The target was a DUF86 domain-containing protein from Bacteroidota. Its site comprised a loop rich in aromatic residues and the surrounding helices, and the binder was an antibody Fv.

Target sequence: MKRNLGDRERLLHILEAIENIESFLESIDFDEFIGSKLHRAATERQLEIIGEATAAISDELKAKYAEVEWQPIKRFRNIIVHEYFGISIQILWGVVQKELPILKAQIQQIIKDLN

Starting Fv: VH: QVQLQESGPGLVKPSETLSLTCTVSGGSSSNGYLFWGWIRQPPGKGLEWIGSILDASVPTYNPSLKSRVTISVDTSKNQFSLKMNSMTAADTAVYYCARFEVDTDSDSSEGPKIDGYYWGQGTLVTVSS VL: QSALTQPPSVSGAPGQRVAISCTGSSANNGEYGGVHWYQQLPRTAPKLLIYGNNQRLSGVPDRFSGSQSGTSASLVITGLQPEDEADYFCQSYDYSGQGRVFGTGTKVTVL

In silico complex, binder last:
């Protein structure tokens, strides 16, 4: 199924990007995250990749799994590029710690269903 | 409409712990982000951030105060708390709580908007023996 | 030590223009997230006027405007009114680890 191959590859890219963030931040607490431009930039880049890949998923698959947030790209960009009162760093950390585990589980289930 | 009210002792002895509570009434839900903050202002002086917390999860603190400050949210009571250990006369100030609502729209290219920016009235805390 | 520097005071007659500068040091120059401006009327809590350099909150008169260039930001009040007599604070985020920092404050006097 050529349509499924395109979506499956994008789902694998999303999963890989989440796992990269998990690896980058494995031993990093929030204070260390604030003080490390390197860890923030690496995390921001992976979030951009997730946003691009989710935007490219077919409308058919998005409709089947409507509970998933498929269009985070503008939200992630808004978080990354618009800093209000230092809020974007706290939001970025919250995305990583609370939102990405939910997305990861959803993506893993979809990959399993496609097999 | 959202309203914030600080409560706690107005007088604290040196070396003791300050405990303040900010109670929130009203409000609306959104898909945005909710930040809570404590700010203080010594009489006749400027403003100083004490710390903030995102959606009852990760607090951040002014590094100069971090060793003696704890902030937390009790979501069941809609309350935001400050504890500050080892109070000294230099900690005499008006203490404010504040709440920010940042509405991030995933379909917008204009960026997030500040929505629901509120301060409490402030409460004077005097540190005196 | 990373307060944003503001003039201690500025003054103007009703109808005139005043400008308040806010100068960052080190990593708190407002390039990321912008500079924010608060008004504090006597014996009241501060209130936000402008965020992200130039975005006015709802209900803030058009005579208040903000801008940022390099390491400096400015709040401009045109058509100065007696009710504008207050303390004004800028605020930014310090990425070197100090977090949210306020300016030193400027008292605006209406003559």
């Amino acid at each position: 199924m050529k349509r499924n191959l395109g979506d499956r590859e994008r789902l694998l890219h999303i999963l890989e990007a989440i796992e990269n963030i998990e690896s980058f931040l494995e031993s990093i607490d929030f204070d260390e995250f604030i003080g490390s431009k390197l860890h923030r930039a690496a995390t921001e880049r992976q979030l951009e990749i997730i946003g691009e890949a989710t935007a490219a998923i077919s409308d058919e698959l998005k409709a089947k799994y409507a509970e998933v947030e498929w269009q985070p790209i503008k939200r992630f960009r808004n978080i990354i590029v618009h800093e209000y009162f230092g809020i974007s760093i706290q939001i970025l950390w919250g995305v990583v710690q609370k939102e990405l585990p939910i997305l990861k589980a959803q993506i893993q289930q979809i990959i399993k269903d496609l097999n | 409409q959202v309203q914030l009210q600080e409560s706690g002792p107005g007088l604290v002895k040196p070396s003791e712990t300050l405990s303040l509570t900010c109670t929130v009434s009203g409000g609306s839900s959104s898909n945005g982000y909710l930040f809570w903050g404590w700010i203080r202002q010594p009489p006749g002086k400027g403003l100083e951030w004490i710390g903030s917390i995102l959606d009852a999860s990760v607090p951040t603190y002014n590094p100069s105060l971090k060793s003696r400050v704890t902030i937390s949210v009790d979501t069941s009571k809609n309350q935001f708390s400050l504890k500050m250990n080892s109070m000294t006369a230099a900690d005499t100030a008006v203490y404010y709580c504040a709440r920010f609502e940042v509405d991030t729209d995933s379909d917008s290219s204009e960026g997030p908007k500040i929505d629901g920016y509120y301060w409490g009235q402030g409460t004077l805390v005097t540190v005196s023996s | 030590q990373s307060a944003l520097t503001q003039p201690p005071s500025v003054s103007g007659a009703p109808g005139q223009r005043v400008a308040i500068s806010c100068t960052g040091s080190s990593a708190n120059n407002g390039e990321y997230g912008g500079v924010h401006w608060y008004q504090q009327l006597p014996r009241t809590a501060p209130k936000l006027l402008i965020y992200g350099n130039n975005q006015r909150l709802s209900g803030v008169p058009d005579r208040f405007s903000g801008s940022q260039s390099g390491t400096s930001a400015s709040l401009v009040i045109t058509g100065l009114q007696p009710e504008d007599e207050a303390d004004y604070f800028c605020q930014s985020y310090d990425y070197s680890g100090q977090g949210r920092v306020f300016g030193t404050g400027t008292k605006v006097t209406v003559l």

Structures and mutation effects all came from computer prediction, not from experiment. H: and L: mark heavy- and light-chain residues, numbered sequentially along each chain, and unprefixed residues belong to the target. Each variant was built on and compared with the template, the best design up to that point.

The first variant combined H:L54R and H:D55K in CDR-H2, where the leucine lay against Q90 and I91 and the aspartate grazed K98. Predicted binding was reduced, and no reliable pose emerged. Burying a charge near I91 or bringing lysine toward K98 may have been costly.

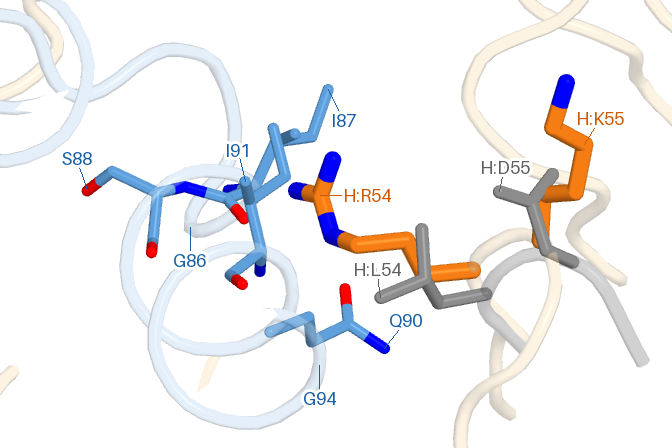
H:L54R and H:D55K overlaid on the template's pose near Q90 and I91, with old side chains gray, new ones orange and target residues blue. The close-ups each come from a single predicted structure, whose polar contacts are dashed; the text goes by what most predictions agree on, which may be fewer bonds.

L:G33A, L:Q55K and L:R100I were tested together. The glycine skimmed E83 and Y84, the glutamine skimmed Y84, and the CDR-L3 arginine hydrogen-bonded to Q90 and the F85 backbone. Predicted binding was essentially unchanged, so the template stayed. L:I100 traded those bonds for packing against F85, while L:K55 bonded to Y84, perhaps compensating.

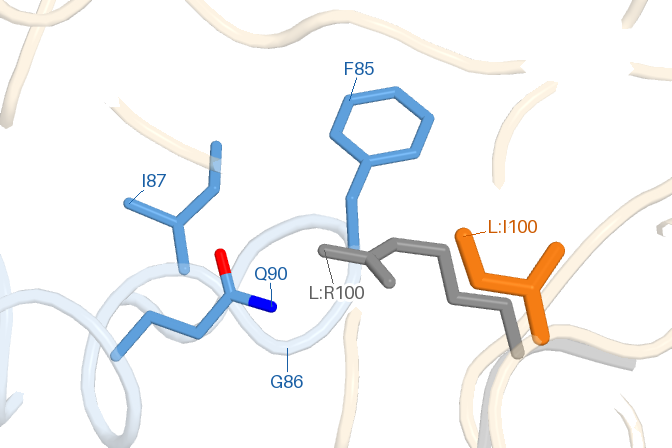
L:R100I beside F85, G86, I87 and Q90.

Next came H:F100P and H:S106D in CDR-H3, with L:Y32R in CDR-L1. The original residues rested on I87, brushed K74 and leaned on E83, respectively. This set reduced predicted binding and could not be placed with confidence. Proline may have removed useful packing or distorted the loop, though no mutation was isolated.

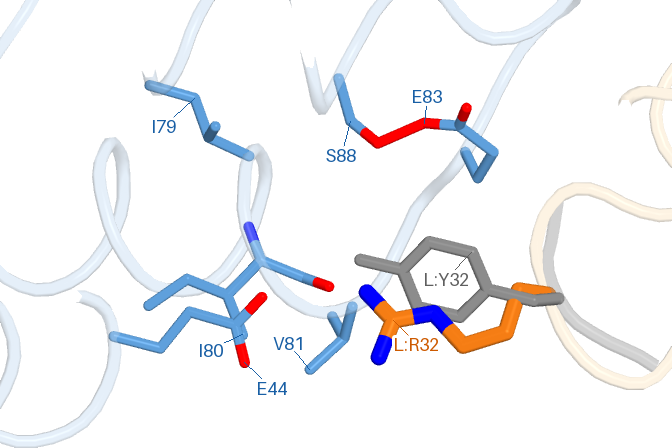
L:Y32R overlaid on the template's pose near E44, I80 and E83.

H:L54E and H:T60I replaced the leucine beside Q90 and I91 and a threonine that touched F30 and hydrogen-bonded to Q90. Predicted binding was reduced, with the pose left uncertain. Glutamate plausibly suited the nonpolar I91 poorly, and isoleucine had no hydroxyl to offer Q90.

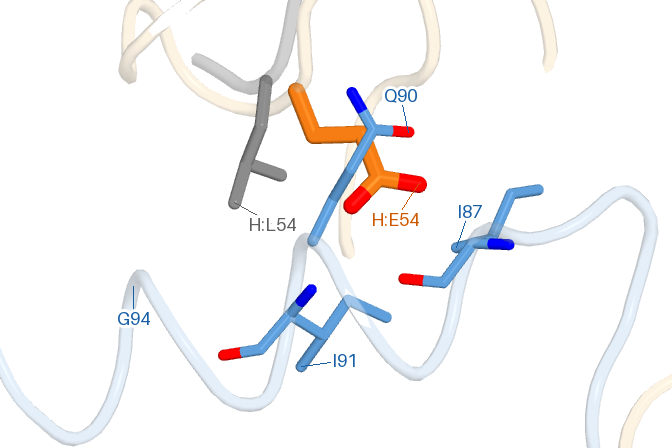
H:L54E overlaid on the template's pose near I87, Q90 and I91.

H:G32R altered a CDR-H1 glycine with no stable contact, and H:V58I a CDR-H2 valine against F30 and W93. The pair improved predicted binding and became the template. H:R32 formed a salt bridge with E69 and lay along R75 despite their like charges. H:I58 kept the aromatic contacts and added packing and a backbone hydrogen bond with Q90. Either mutation could have supplied the gain.

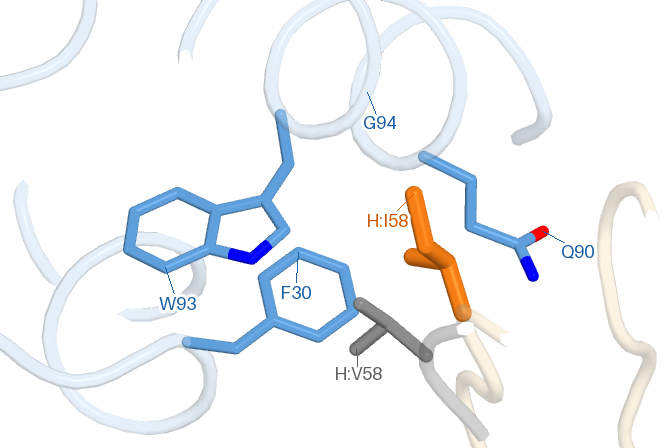
H:V58I among F30, Q90, W93 and G94.

H:T104I was paired with L:Y95W. The CDR-H3 threonine touched R75 and made a backbone hydrogen bond to N78, while the CDR-L3 tyrosine contacted E83. Predicted binding was greatly reduced. Without a dependable pose, the cause remained unclear.

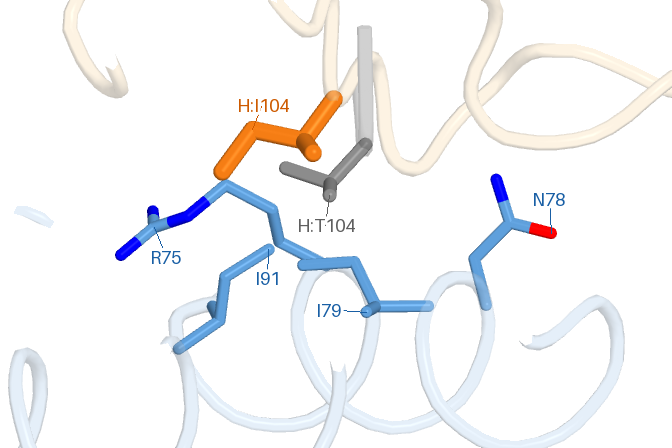
H:T104I beside R75, N78, I79 and I91.

H:R32K changed the arginine bridging to E69, and L:G52H a CDR-L2 glycine just within reach of Y84. Together they sharply reduced predicted binding, leaving no trustworthy pose. Lysine kept the charge but may have lacked the reach, or histidine may have crowded Y84.

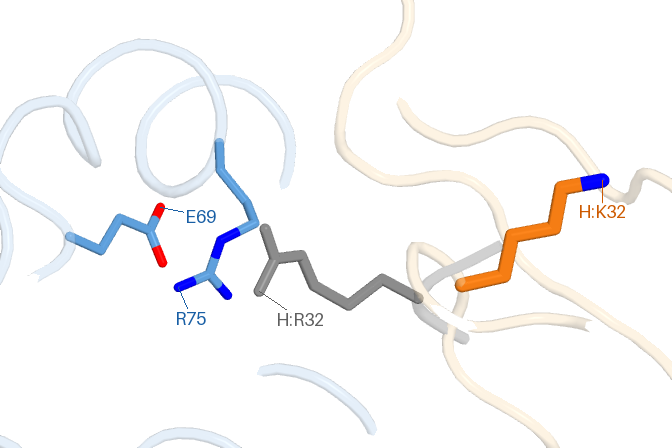
H:R32K beside E69 and R75.

H:L54K and H:T104F targeted the leucine at Q90 and I91 and the threonine at R75 and N78. Predicted binding was much reduced, and the complex had no well-defined pose. This was another charge placed near I91, although the phenylalanine could also have contributed.

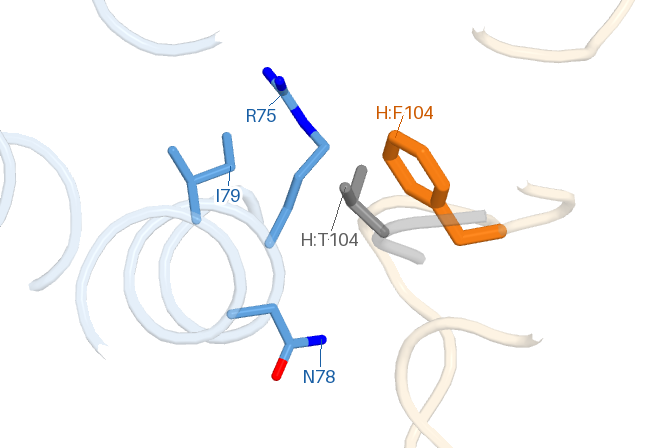
H:T104F overlaid on the template's pose near R75, N78 and I79.

H:T104L changed the same threonine, alongside L:R100Q at the arginine that lay against F85 and G86 and bonded to the F85 backbone. The result was reduced predicted binding. H:L104 reached I79 and I91, and L:Q100 kept the bond to F85, but H:R32 lost both E69 and R75. That loss may have outweighed the extra packing.

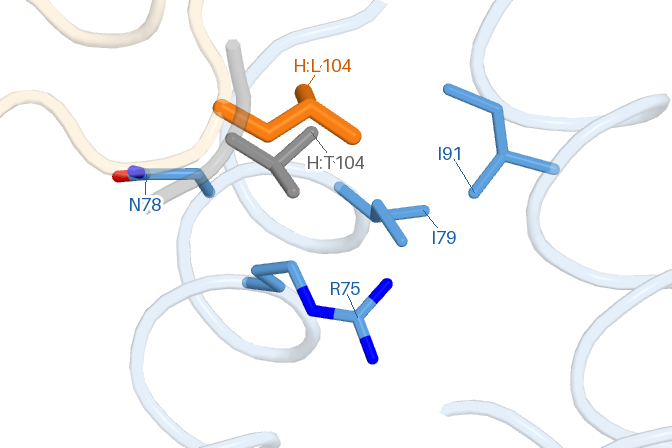
H:T104L among R75, N78, I79 and I91.

L:Y32R returned, now with L:G33N. In this template the tyrosine only brushed V81, and the glycine lightly touched V81 through E83. Predicted binding improved, and both mutations were carried forward. L:R32 made a salt bridge with E44 and hydrogen bonds to the backbones of I80 and E83, whereas L:N33 made only faint contact. Arginine was therefore the likelier contributor, and its earlier setback may have reflected its partners or the older template.

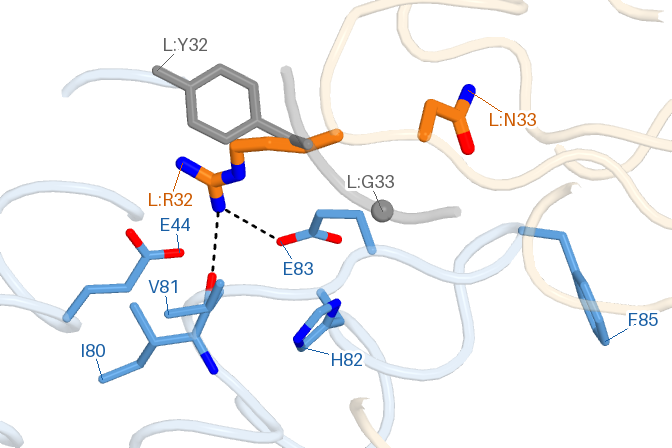
L:Y32R and L:G33N beside E44, I80, E83 and F85.

H:G111N replaced a CDR-H3 glycine skimming N78, H82 and Y84, while L:Y51H replaced a framework tyrosine resting against Y84. Predicted binding was reduced. H:N111 met N78 and H:D107 gained a salt bridge with K74, but L:H51 scarcely reached Y84 and H:S108 lost a backbone bond to H82. Poorer aromatic packing or a less flexible loop could explain the decline.

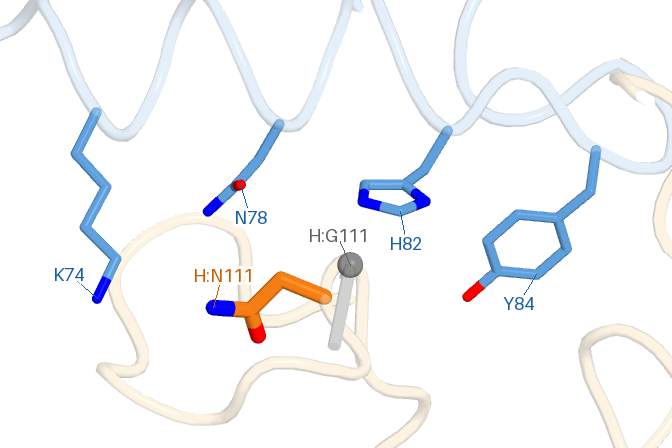
H:G111N near K74, N78, H82 and Y84.

Another variant joined H:P59L, H:T104Y and L:Y95W. The CDR-H2 proline grazed F30 and Q90, the threonine contacted R75, N78 and I79, and the tyrosine bonded to E83 and touched I89. With predicted binding improved, this became the template. H:Y104 kept the backbone bond to N78, spread across I79, I87 and I91, and hydrogen-bonded to S88. L:W95 lay against R40, E83 and I89, while H:L59 remained peripheral. A ring with a polar tip seemed well matched to the patch around S88, though the credit could not be divided.

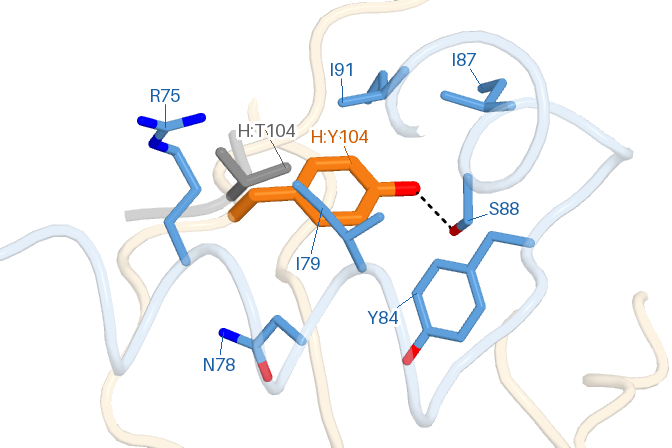
H:T104Y among N78, I79, I87, S88 and I91.

H:S57D and H:Y104L exchanged a CDR-H2 serine hydrogen-bonded to K98 and the tyrosine spanning N78 to I91. Predicted binding was strongly reduced. H:D57 formed a salt bridge with K98, but H:L104 reached neither I87 nor S88. This supported a role for the tyrosine, without ruling out a cost from the aspartate.

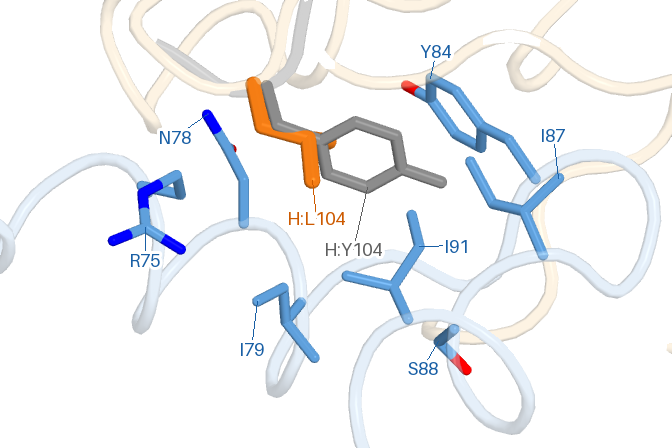
H:Y104L beside I79, I87, S88 and I91.

H:T60S and L:W95S shrank the threonine at F30 and Q90 and the tryptophan at R40, E83 and I89. Predicted binding stayed about level, and the template was retained. H:S60 still touched Q90, but L:S95 only grazed I34 and R40, suggesting that the tryptophan's packing was dispensable.

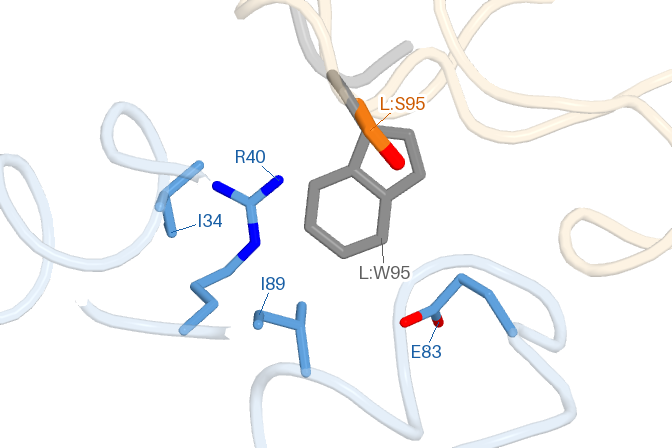
L:W95S near I34, R40, E83 and I89.

H:L54Y, H:S108D and L:Q55K replaced the leucine on Q90 and I91, a CDR-H3 serine without lasting contact, and a glutamine now bonded to Y84. The combination reduced predicted binding. The new residues behaved much like the old ones, but H:Y104 lost S88 and H:I58 lost G94, despite a new bridge between H:D55 and K98. The bulkier H:Y54 may have displaced its neighbors.

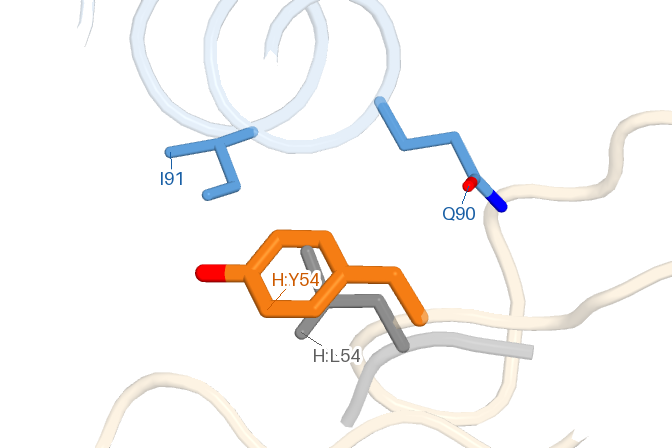
H:L54Y against Q90 and I91.

The best design carried H:G32R, H:V58I, H:P59L, H:T104Y, L:Y32R, L:G33N and L:Y95W. Its predicted binding was greatly improved over the start, and its modelled interface was moderately confident.

Final Fv: VH: QVQLQESGPGLVKPSETLSLTCTVSGGSSSNRYLFWGWIRQPPGKGLEWIGSILDASILTYNPSLKSRVTISVDTSKNQFSLKMNSMTAADTAVYYCARFEVDYDSDSSEGPKIDGYYWGQGTLVTVSS VL: QSALTQPPSVSGAPGQRVAISCTGSSANNGERNGVHWYQQLPRTAPKLLIYGNNQRLSGVPDRFSGSQSGTSASLVITGLQPEDEADYFCQSYDWSGQGRVFGTGTKVTVL

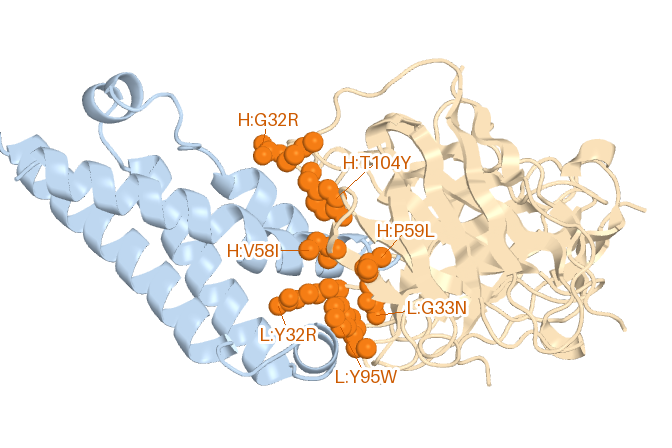
The final complex, with the target pale blue, the binder pale orange and mutated side chains as orange spheres.

Overall, the predictions favored a binder that enclosed Y84 and F85 with L:H36, L:L48, L:Y51, H:P112 and H:I114, and covered I87, Q90 and I91 with aromatic and aliphatic residues such as H:Y33, H:F35, H:L54 and H:F100. They also favored tyrosine at H:104 to reach S88, isoleucine at H:58 against W93, and arginines at H:32 and L:32 to pair with E69 and E44. H:60 and L:95 tolerated serine, and L:100 tolerated isoleucine in one combination. The changes to avoid were replacing H:L54, especially with a charge, putting a purely hydrophobic residue at H:104, and disturbing H:R32, H:F100 or L:Y51. Because mutations were always tested in groups, these single-position preferences remained inferences.